# Redesigning a minibinder for a bacterial acetyltransferase

The target is a bacterial acetyltransferase of the CysE/LacA/LpxA/NodL family.

Target sequence: MRKVMSYRGLNPEIHESVFLADGCRVIGDVKIGEHSSVWFNTVIRGDVCPITIGEKTSVQDNSTLHVTHDTGPLKIGSNVTIGHAATLHACTVEDNVLIGMSATLLDHCVVEPWSIVAAGSLVKQGFRVPTGMLVAGVPAKVIRPITDDERKNIAESPENYVRYVAHYREGGYEGR

Starting binder: GVRMSPEQQAILKRALDLAYKEGLYSEEAVAAFGNQGFLPALKSDEIRVRAFRGFIDNLASVDPELAAELAKALEEYRAQ

The two are predicted to dock like this:
């Protein structure tokens, strides 16, 4: 299958409920949990280190998820929204996070729960996005605590994407 | 309750000033971490403790010695 590929005997382990849109590529040592979704033309390449993705996480269109050999796995939690055209490289994104579209996350940065990386931001190597904060900029800095509305949006987006997958499937597009 | 000692407060002020000067934290973010309501929560609110430890880790990228002083001050404060 053009969507899912082995790398040197390492086979992706993708839960059966996961939506895989056309043009996406999932390669190598990649684990994806229940009700997560991988959108159009997204590349998830777990070749030289593992990638793990939790449950109800959306990896939206044209995103690039990659690793650094030996020391740089990519770890993504549950209920994470990874916006369109994001680049995540060898970092850790914990549960209940919003990664804004076109954001870049570099090696060994850590995004703690209930935080937002603003669209277009660059989170540089090793930087820690503290729980409950908004970061923004190139390079990103901690701007302020998230608002109650922002917290609500973080919680709702995963459920929205589960519903959107159901709508695609009701319309005959299974995304397997 | 137990407040931060004058020495602990001086370390925190230096840390907050540096984080702002180095462009790691905005003025609003620095105010949030130095807020009178935020500091007492460091005794019992593990979410806020985690956010504060993240601040210490970010500070270490520009001044590892000050970050270590602040980490020690945090643990001493929480033990009181």
């Amino acid at each position: 299958m053009r969507k899912v590929m082995s790398y040197r005997g390492l086979n992706p382990e993708i839960h059966e409920s996961v939506f895989l849109a056309d043009g996406c590529r999932v390669i190598g040592d990649v684990k994806i949990g229940e009700h997560s979704s991988v959108w159009f033309n997204t590349v998830i390449r777990g070749d030289v280190c593992p990638i793990t993705i939790g449950e109800k996480t959306s990896v939206q269109d044209n995103s690039t998820l990659h690793v650094t050999h030996d020391t740089g796995p990519l770890k993504i939690g549950s209920n994470v929204t990874i916006g369109h055209a994001a680049t995540l490289h060898a970092c850790t994104v914990e549960d209940n996070v919003l990664i804004g579209m076109s954001a870049t996350l570099l090696d060994h940065c850590v995004v703690e729960p209930w935080s937002i990386v603003a669209a277009g931001s660059l989170v540089k190597q090793g930087f820690r996005v503290p729980t409950g904060m908004l970061v923004a900029g190139v390079p990103a800095k901690v701007i302020r605590p998230i608002t109650d509305d922002e917290r609500k949006n973080i919680a709702e987006s995963p459920e929205n994407y589960v519903r959107y997958v159901a709508h695609y499937r009701e319309g005959g597009y299974e995304g397997r | 309750g137990v407040r931060m000692s004058p020495e602990q407060q001086a370390i925190l002020k230096r840390a907050l000033d540096l984080a702002y000067k180095e462009g790691l934290y905005s003025e609003e973010a620095v105010a949030a971490f130095g807020n009178q309501g935020f500091l007492p929560a460091l005794k019992s609110d593990e979410i806020r403790v985690r956010a504060f430890r993240g601040f210490i880790d970010n500070l270490a990228s520009v001044d590892p010695e000050l970050a270590a002083e602040l980490a020690k001050a945090l643990e001493e404060y929480r033990a009181q």

Every structure and binding outcome here is a computed prediction, and none has been measured.

## L24I, A29F and A51L

Binder Leu24 and Ala29 make backbone hydrogen bonds with target Val142 and Ile143 respectively, while binder Ala51 only grazes the surface. What do L24I, A29F and A51L do?

The mutant is predicted to bind far more weakly than the starting design, and it has no reliable pose. One possibility is that phenylalanine cannot fit where the backbones lie so close.

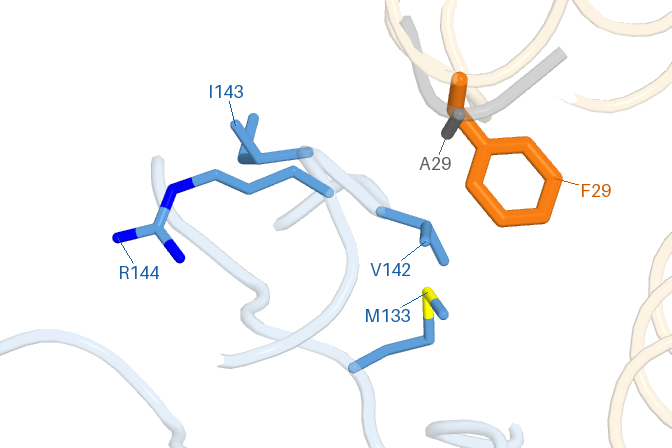
A29F, with the old side chain in gray, the new one in orange, and target Met133, Val142, Ile143 and Arg144 in blue. Only one of the repeated predictions is pictured each time, with dashes for its possible hydrogen bonds; the text follows the consensus of the predictions, so the two can differ.

## S26I and A51Y

Binder Ser26 hydrogen-bonds to the backbone of target Val142 and Ile143, and binder Ala51 sits by target Pro130. How do the bulkier S26I and A51Y fare?

They rank far worse, leaving the binder's placement uncertain. Losing the serine hydroxyl could be responsible, as could crowding at either site.

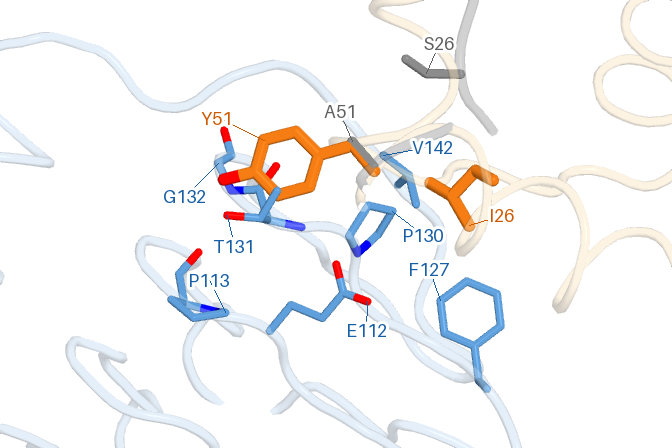
S26I and A51Y laid onto the earlier pose, near target Glu112, Pro130, Thr131 and Val142.

## Y25V and N58E

Binder Tyr25 rests on target Val142, while binder Asn58 meets target Phe127 and hydrogen-bonds to the Arg128 backbone. What follows from Y25V and N58E?

Predicted binding is much weaker, with no convincing complex. Valine offers less packing surface, and glutamate lacks asparagine's hydrogen-bond donor, so either may contribute.

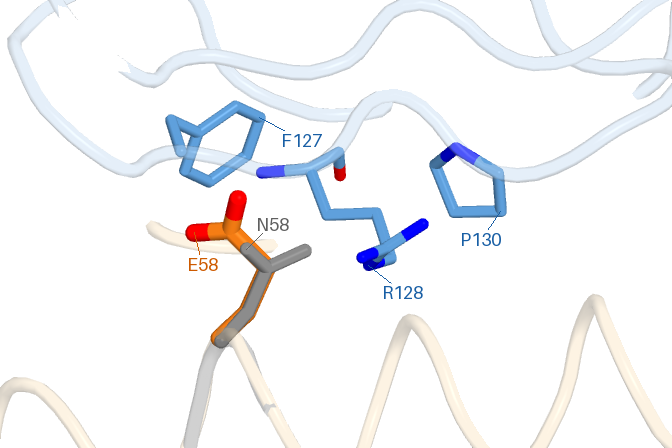
N58E laid onto the earlier pose, beside target Phe127, Arg128 and Pro130.

## F33Y and I47R

Binder Phe33 lies against target Met133, and binder Ile47 brushes target Thr131. Where do F33Y and I47R rank?

This mutant ranks worse. Tyr33 keeps the Met133 contact, and binder Asp57 gains packing against target Arg128, but Arg47 lands near target Arg151. Repulsion between those positive charges is a plausible cost.

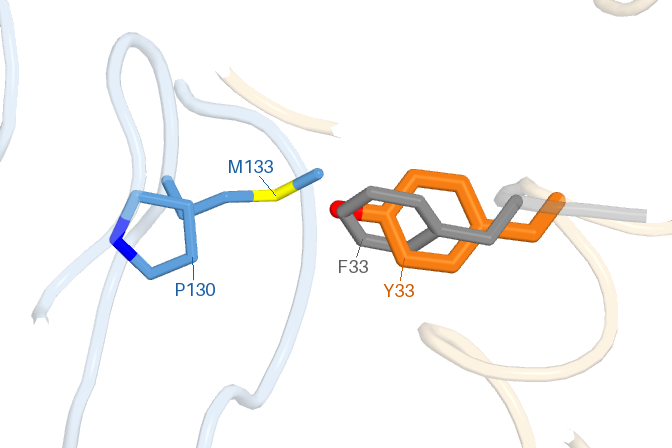
F33Y beside target Pro130 and Met133.

## I47L and G54S

Binder Ile47 and Gly54 make only glancing contact with target Thr131 and Arg128 respectively. What happens with I47L and G54S?

The mutant is predicted to bind more tightly and becomes the working design. Ser54 hydrogen-bonds to target Glu112 and Arg128 and nestles against Pro130, while binder Asp57 gains packing on Arg128. Leu47 remains peripheral, so the small polar serine is the likelier contributor, though neither change is tested alone.

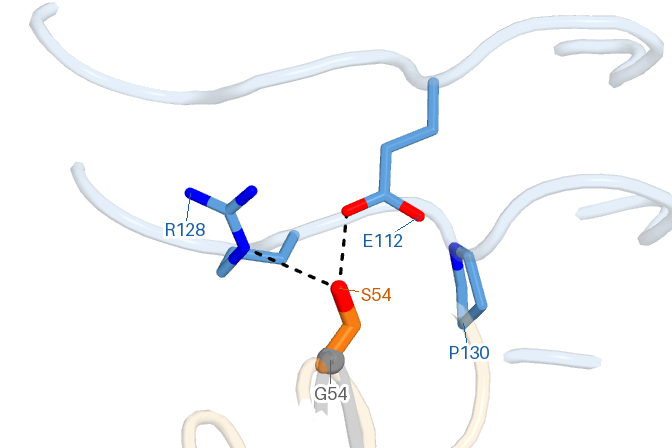
G54S among target Glu112, Arg128 and Pro130.

## L24A, Y25F and S26T

The binder loop of Leu24, Tyr25 and Ser26 runs along target Val142. How does it respond to L24A, Y25F and S26T?

The result ranks far worse than the working design. Yet the loop's contacts survive, Thr26 adds packing on target Lys141, and binder Leu47 and Ala51 settle against target Thr131. The contacts do not explain this loss.

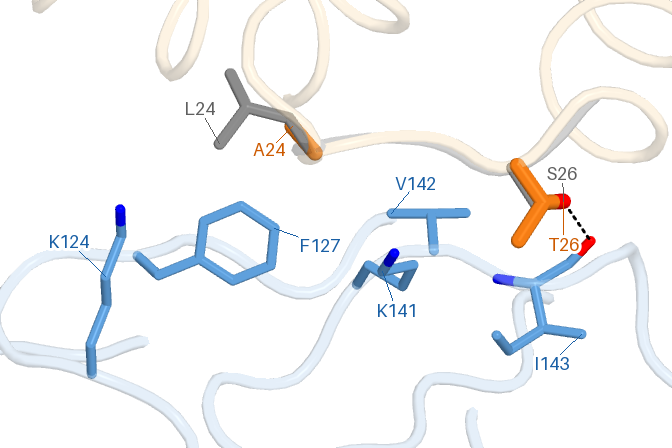
S26T and L24A near target Phe127, Lys141, Val142 and Ile143.

## L24M, F33Y and N58Y

Binder Leu24 pairs with the target backbone, binder Phe33 now covers target Pro130 and Met133, and binder Asn58 bonds to target Arg128. What comes of L24M, F33Y and N58Y?

Together they are predicted to be very harmful, and no dependable pose emerges. Tyrosine may be too large to reproduce Asn58's hydrogen bond.

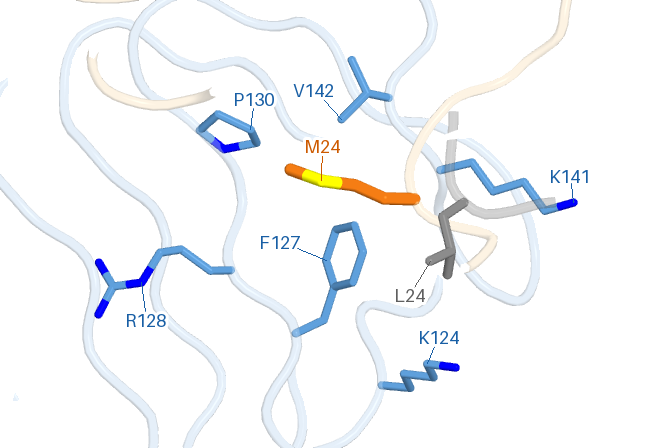
L24M near target Lys124, Phe127, Lys141 and Val142.

## L24W and S26E

Binder Leu24 and Ser26 both bond to the backbone of target Val142, and the serine also bonds to that of Ile143. What about L24W and S26E?

This pair is predicted to bind much more weakly. Trp24 reaches target Phe127 and Glu26 forms a salt bridge with target Lys141, but the hydrogen bond to Ile143 disappears. That bond may matter more than the additions.

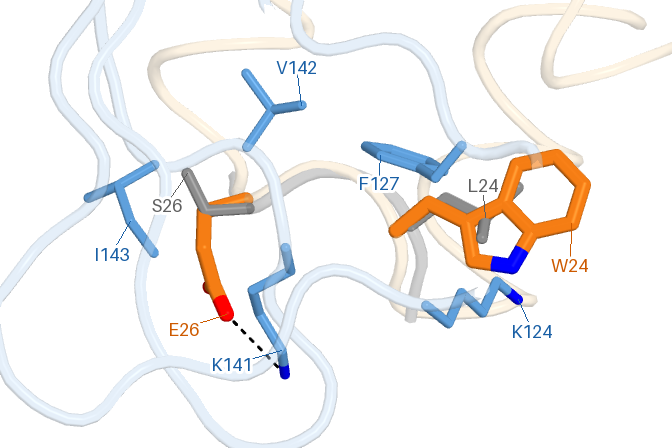
S26E and L24W with target Phe127, Lys141, Val142 and Ile143.

## F33V, S54D and N58H

Binder Phe33 and Ser54 both touch target Pro130, and binder Asn58 holds target Arg128. How do F33V, S54D and N58H compare?

They rank far worse, without a trustworthy pose. Aspartate would put negative charge beside target Glu112, though the other changes could also disrupt packing.

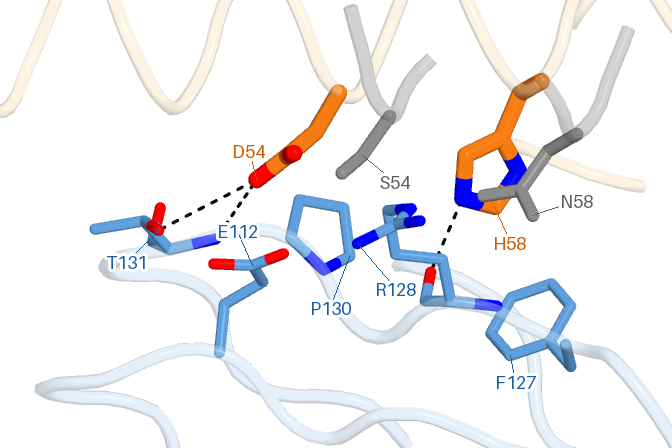
S54D and N58H near target Glu112, Phe127, Arg128 and Pro130.

## L24V, S54N and N58K

Binder Leu24 bonds to target Val142, while binder Ser54 and Asn58 share target Arg128. What is the effect of L24V, S54N and N58K?

Much weaker binding is predicted, and the arrangement is uncertain. Asparagine may overfill the serine's space, and lysine may repel Arg128.

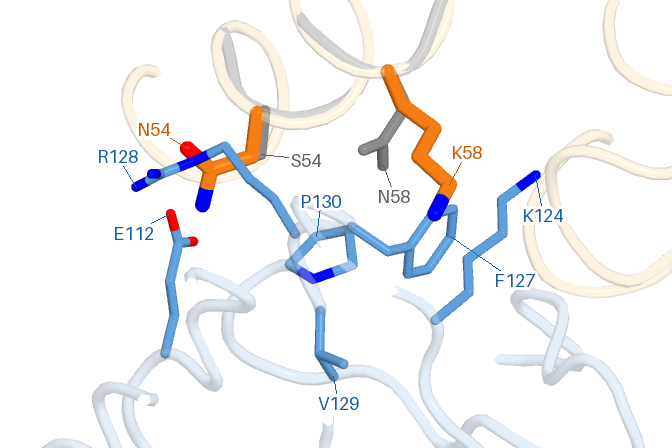
S54N and N58K laid onto the earlier pose, by target Glu112, Phe127 and Arg128.

## L24Y and E28R

Binder Leu24 contacts the target through its backbone, and binder Glu28 leans on target Arg144. Where do L24Y and E28R lead?

The mutant ranks far worse. Tyr24 gains a hydrogen bond to target Lys124 and contact with Phe127, and packing grows around target Pro130 and Thr131. However, Arg28 faces the equally positive Arg144, which may outweigh those gains.

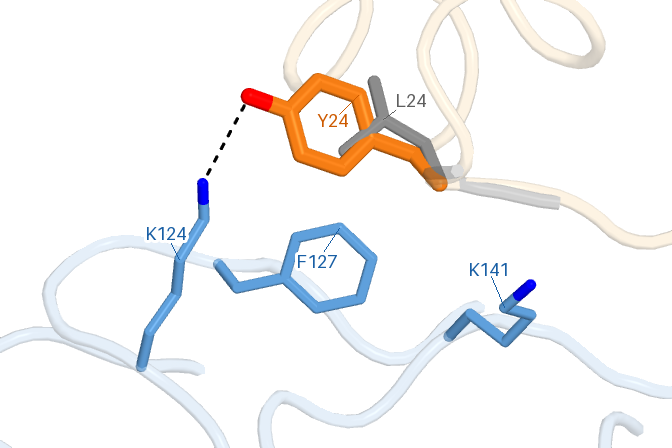
L24Y with target Lys124, Phe127 and Lys141.

## E28Q, R50A and S54P

Binder Glu28 touches target Arg144, binder Arg50 forms salt bridges with target Glu94 and Glu112, and binder Ser54 bonds to Glu112 and Arg128. What do E28Q, R50A and S54P bring?

The combination is predicted to be very harmful. Gln28 and Pro54 still touch the target, but Arg50's salt bridges and Ser54's hydrogen bonds vanish. Those losses probably matter, and proline may also strain the helix.

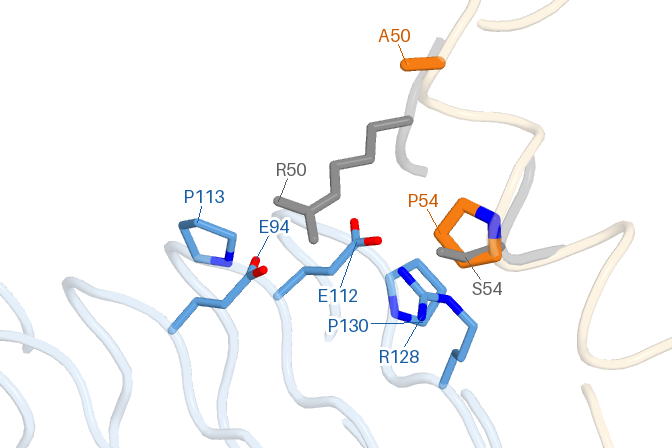
S54P and R50A near target Glu94, Glu112, Arg128 and Pro130.

## L24Q, P40Q and L47E

Binder Leu24 bonds to target Val142, binder Pro40 has no lasting target contact, and binder Leu47 skims target Thr131. How do L24Q, P40Q and L47E fare?

Tighter binding is predicted, and all three enter the working design. Gln24 keeps the backbone bond and reaches target Phe127, while Gln40 stays off the interface. Glu47 packs against Thr131 and forms a salt bridge with target Arg151. Charge pairing would also fit the earlier loss with Arg47, although neither mutant isolates it.

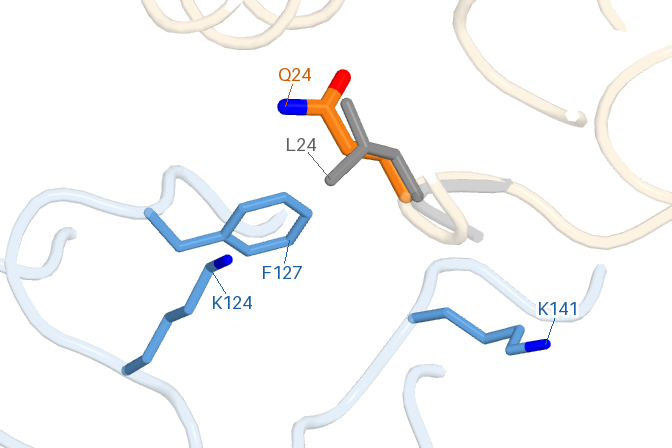
L24Q beside target Lys124, Phe127 and Lys141.

## S26D, A51D and S54H

Binder Ser26 and Ser54 hydrogen-bond to the target, and binder Ala51 lies near target Thr131. What happens under S26D, A51D and S54H?

The mutant ranks far worse than the updated working design and finds no clear pose. Larger replacements may disrupt the serines' close-range bonds.

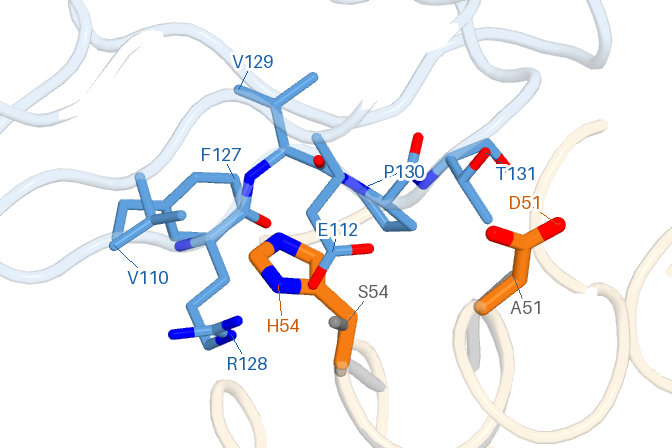
S54H and A51D laid onto the earlier pose, near target Glu112, Arg128, Pro130 and Thr131.

## F33D and R50H

Binder Phe33 covers target Pro130 and Met133, and binder Arg50 pairs with target Glu94 and Glu112. What do F33D and R50H do?

Predicted binding is far weaker, with no settled placement. Aspartate probably suits the hydrophobic patch poorly, and the shorter, mostly neutral histidine is unlikely to preserve the salt bridges.

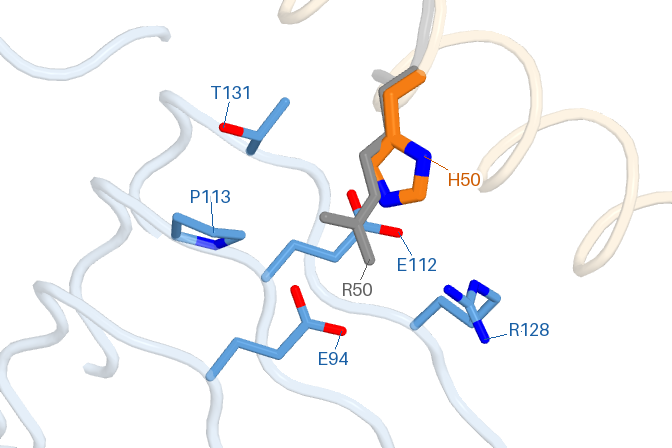
R50H laid onto the earlier pose, near target Glu94, Glu112 and Arg128.

## K13Q, A51S and D57A

In the binder, Lys13 makes no regular target contact, Ala51 grazes target Thr131, and Asp57 forms a salt bridge with target Arg128. Where do K13Q, A51S and D57A rank?

They rank about level, so the working design stays. Ser51 gains a hydrogen bond to the Thr131 backbone, while Ala57 loses the salt bridge. These effects may cancel, or both may be small.

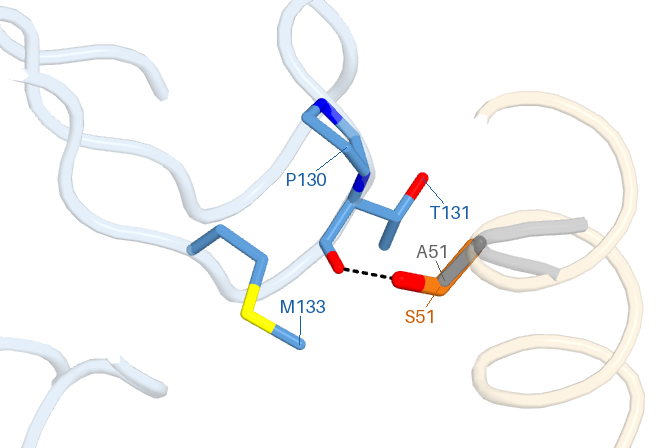
A51S beside target Pro130, Thr131 and Met133.

## K13Q, R48K and A51S

Binder Lys13 and Arg48 lack steady target partners, and binder Ala51 hardly reaches the surface. What about K13Q, R48K and A51S?

They are predicted to be harmless but bring no gain, and are not kept. Ser51 again bonds to target Thr131, now with binder Asp57 retained, suggesting that neither this bond nor Asp57's salt bridge counts for much.

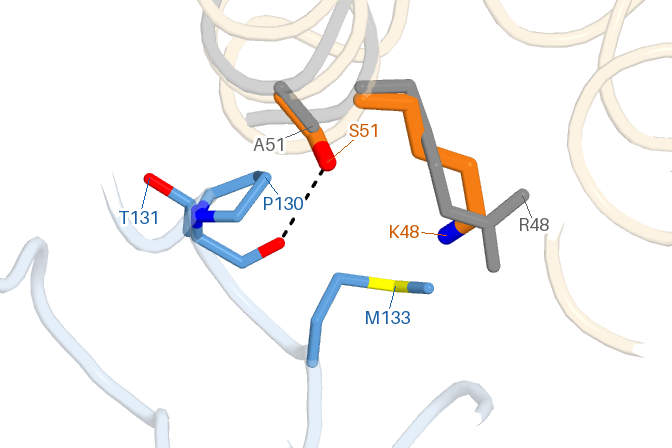
A51S and R48K with target Pro130, Thr131 and Met133.

## G23E, R50E and N58G

Gly23, in the binder's loop, just brushes target Lys141. On the binder's fourth helix, Arg50 pairs with target Glu94 and Glu112, and Asn58 bonds to the backbone of target Arg128. How do G23E, R50E and N58G fare?

The mutant is predicted to bind far more weakly and cannot be placed reliably, so the working design stays. Glu50 would likely turn attraction to the two target glutamates into repulsion, and Gly58 has no side chain to keep asparagine's contacts. Replacing Gly23 could also strain the loop.

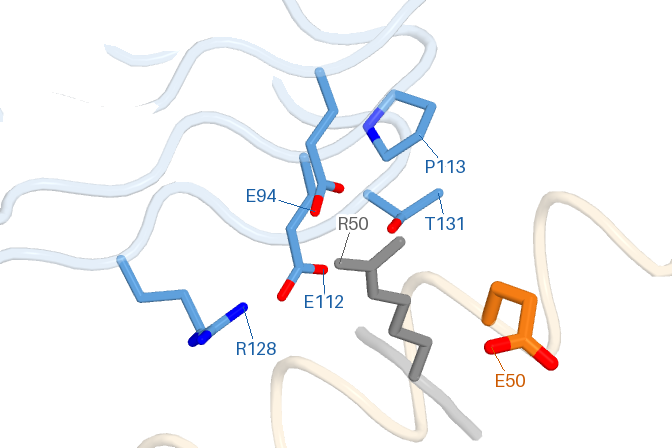
R50E near target Glu94, Glu112 and Arg128.

## What this target wants

The best design carries L24Q, P40Q, I47E and G54S, and it ranks far better than the start, with a confidently predicted interface.

Final binder: GVRMSPEQQAILKRALDLAYKEGQYSEEAVAAFGNQGFLQALKSDEERVRAFRSFIDNLASVDPELAAELAKALEEYRAQ

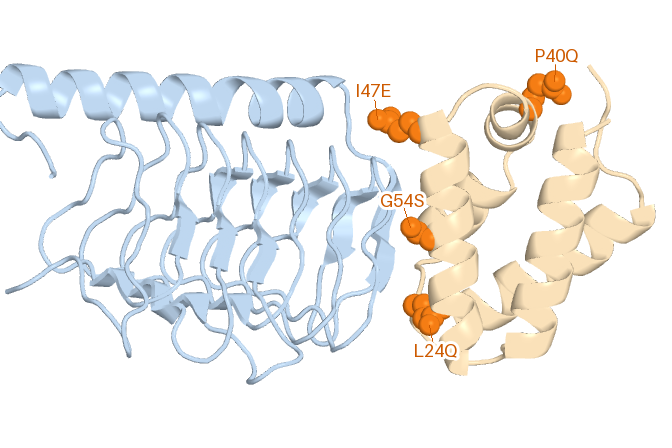
The final complex, with the target in pale blue, the binder in pale orange, and side chains that differ from the start as orange spheres.

The predictions favor a binder that pairs backbone to backbone with target Val142 and Ile143 through positions 24, 26 and 29. They prefer the small Ser26 and Ala29 there, with Tyr25 against Val142 and Gln24 reaching target Phe127. Nearby, binder Phe33 supplies a hydrophobic cover for target Pro130 and Met133.

Around target Arg128, the favored binder residues are compact hydrogen bonders, Ser54 and Asn58. Elsewhere the predictions favor complementary charges: binder Arg50 against target Glu94 and Glu112, binder Glu47 against target Arg151, and binder Glu28 beside target Arg144. Binder positions 13, 48, 51 and 57 appear to tolerate some substitution.

Because every mutant combines changes, these preferences remain inferences. They argue against positive charge at binder positions 28 and 47, extra bulk at 26, 29 and 54, and replacing Phe33, Arg50 or Asn58. Extra contacts alone are a poor guide, since several mutants gain them and are still predicted to bind much more weakly.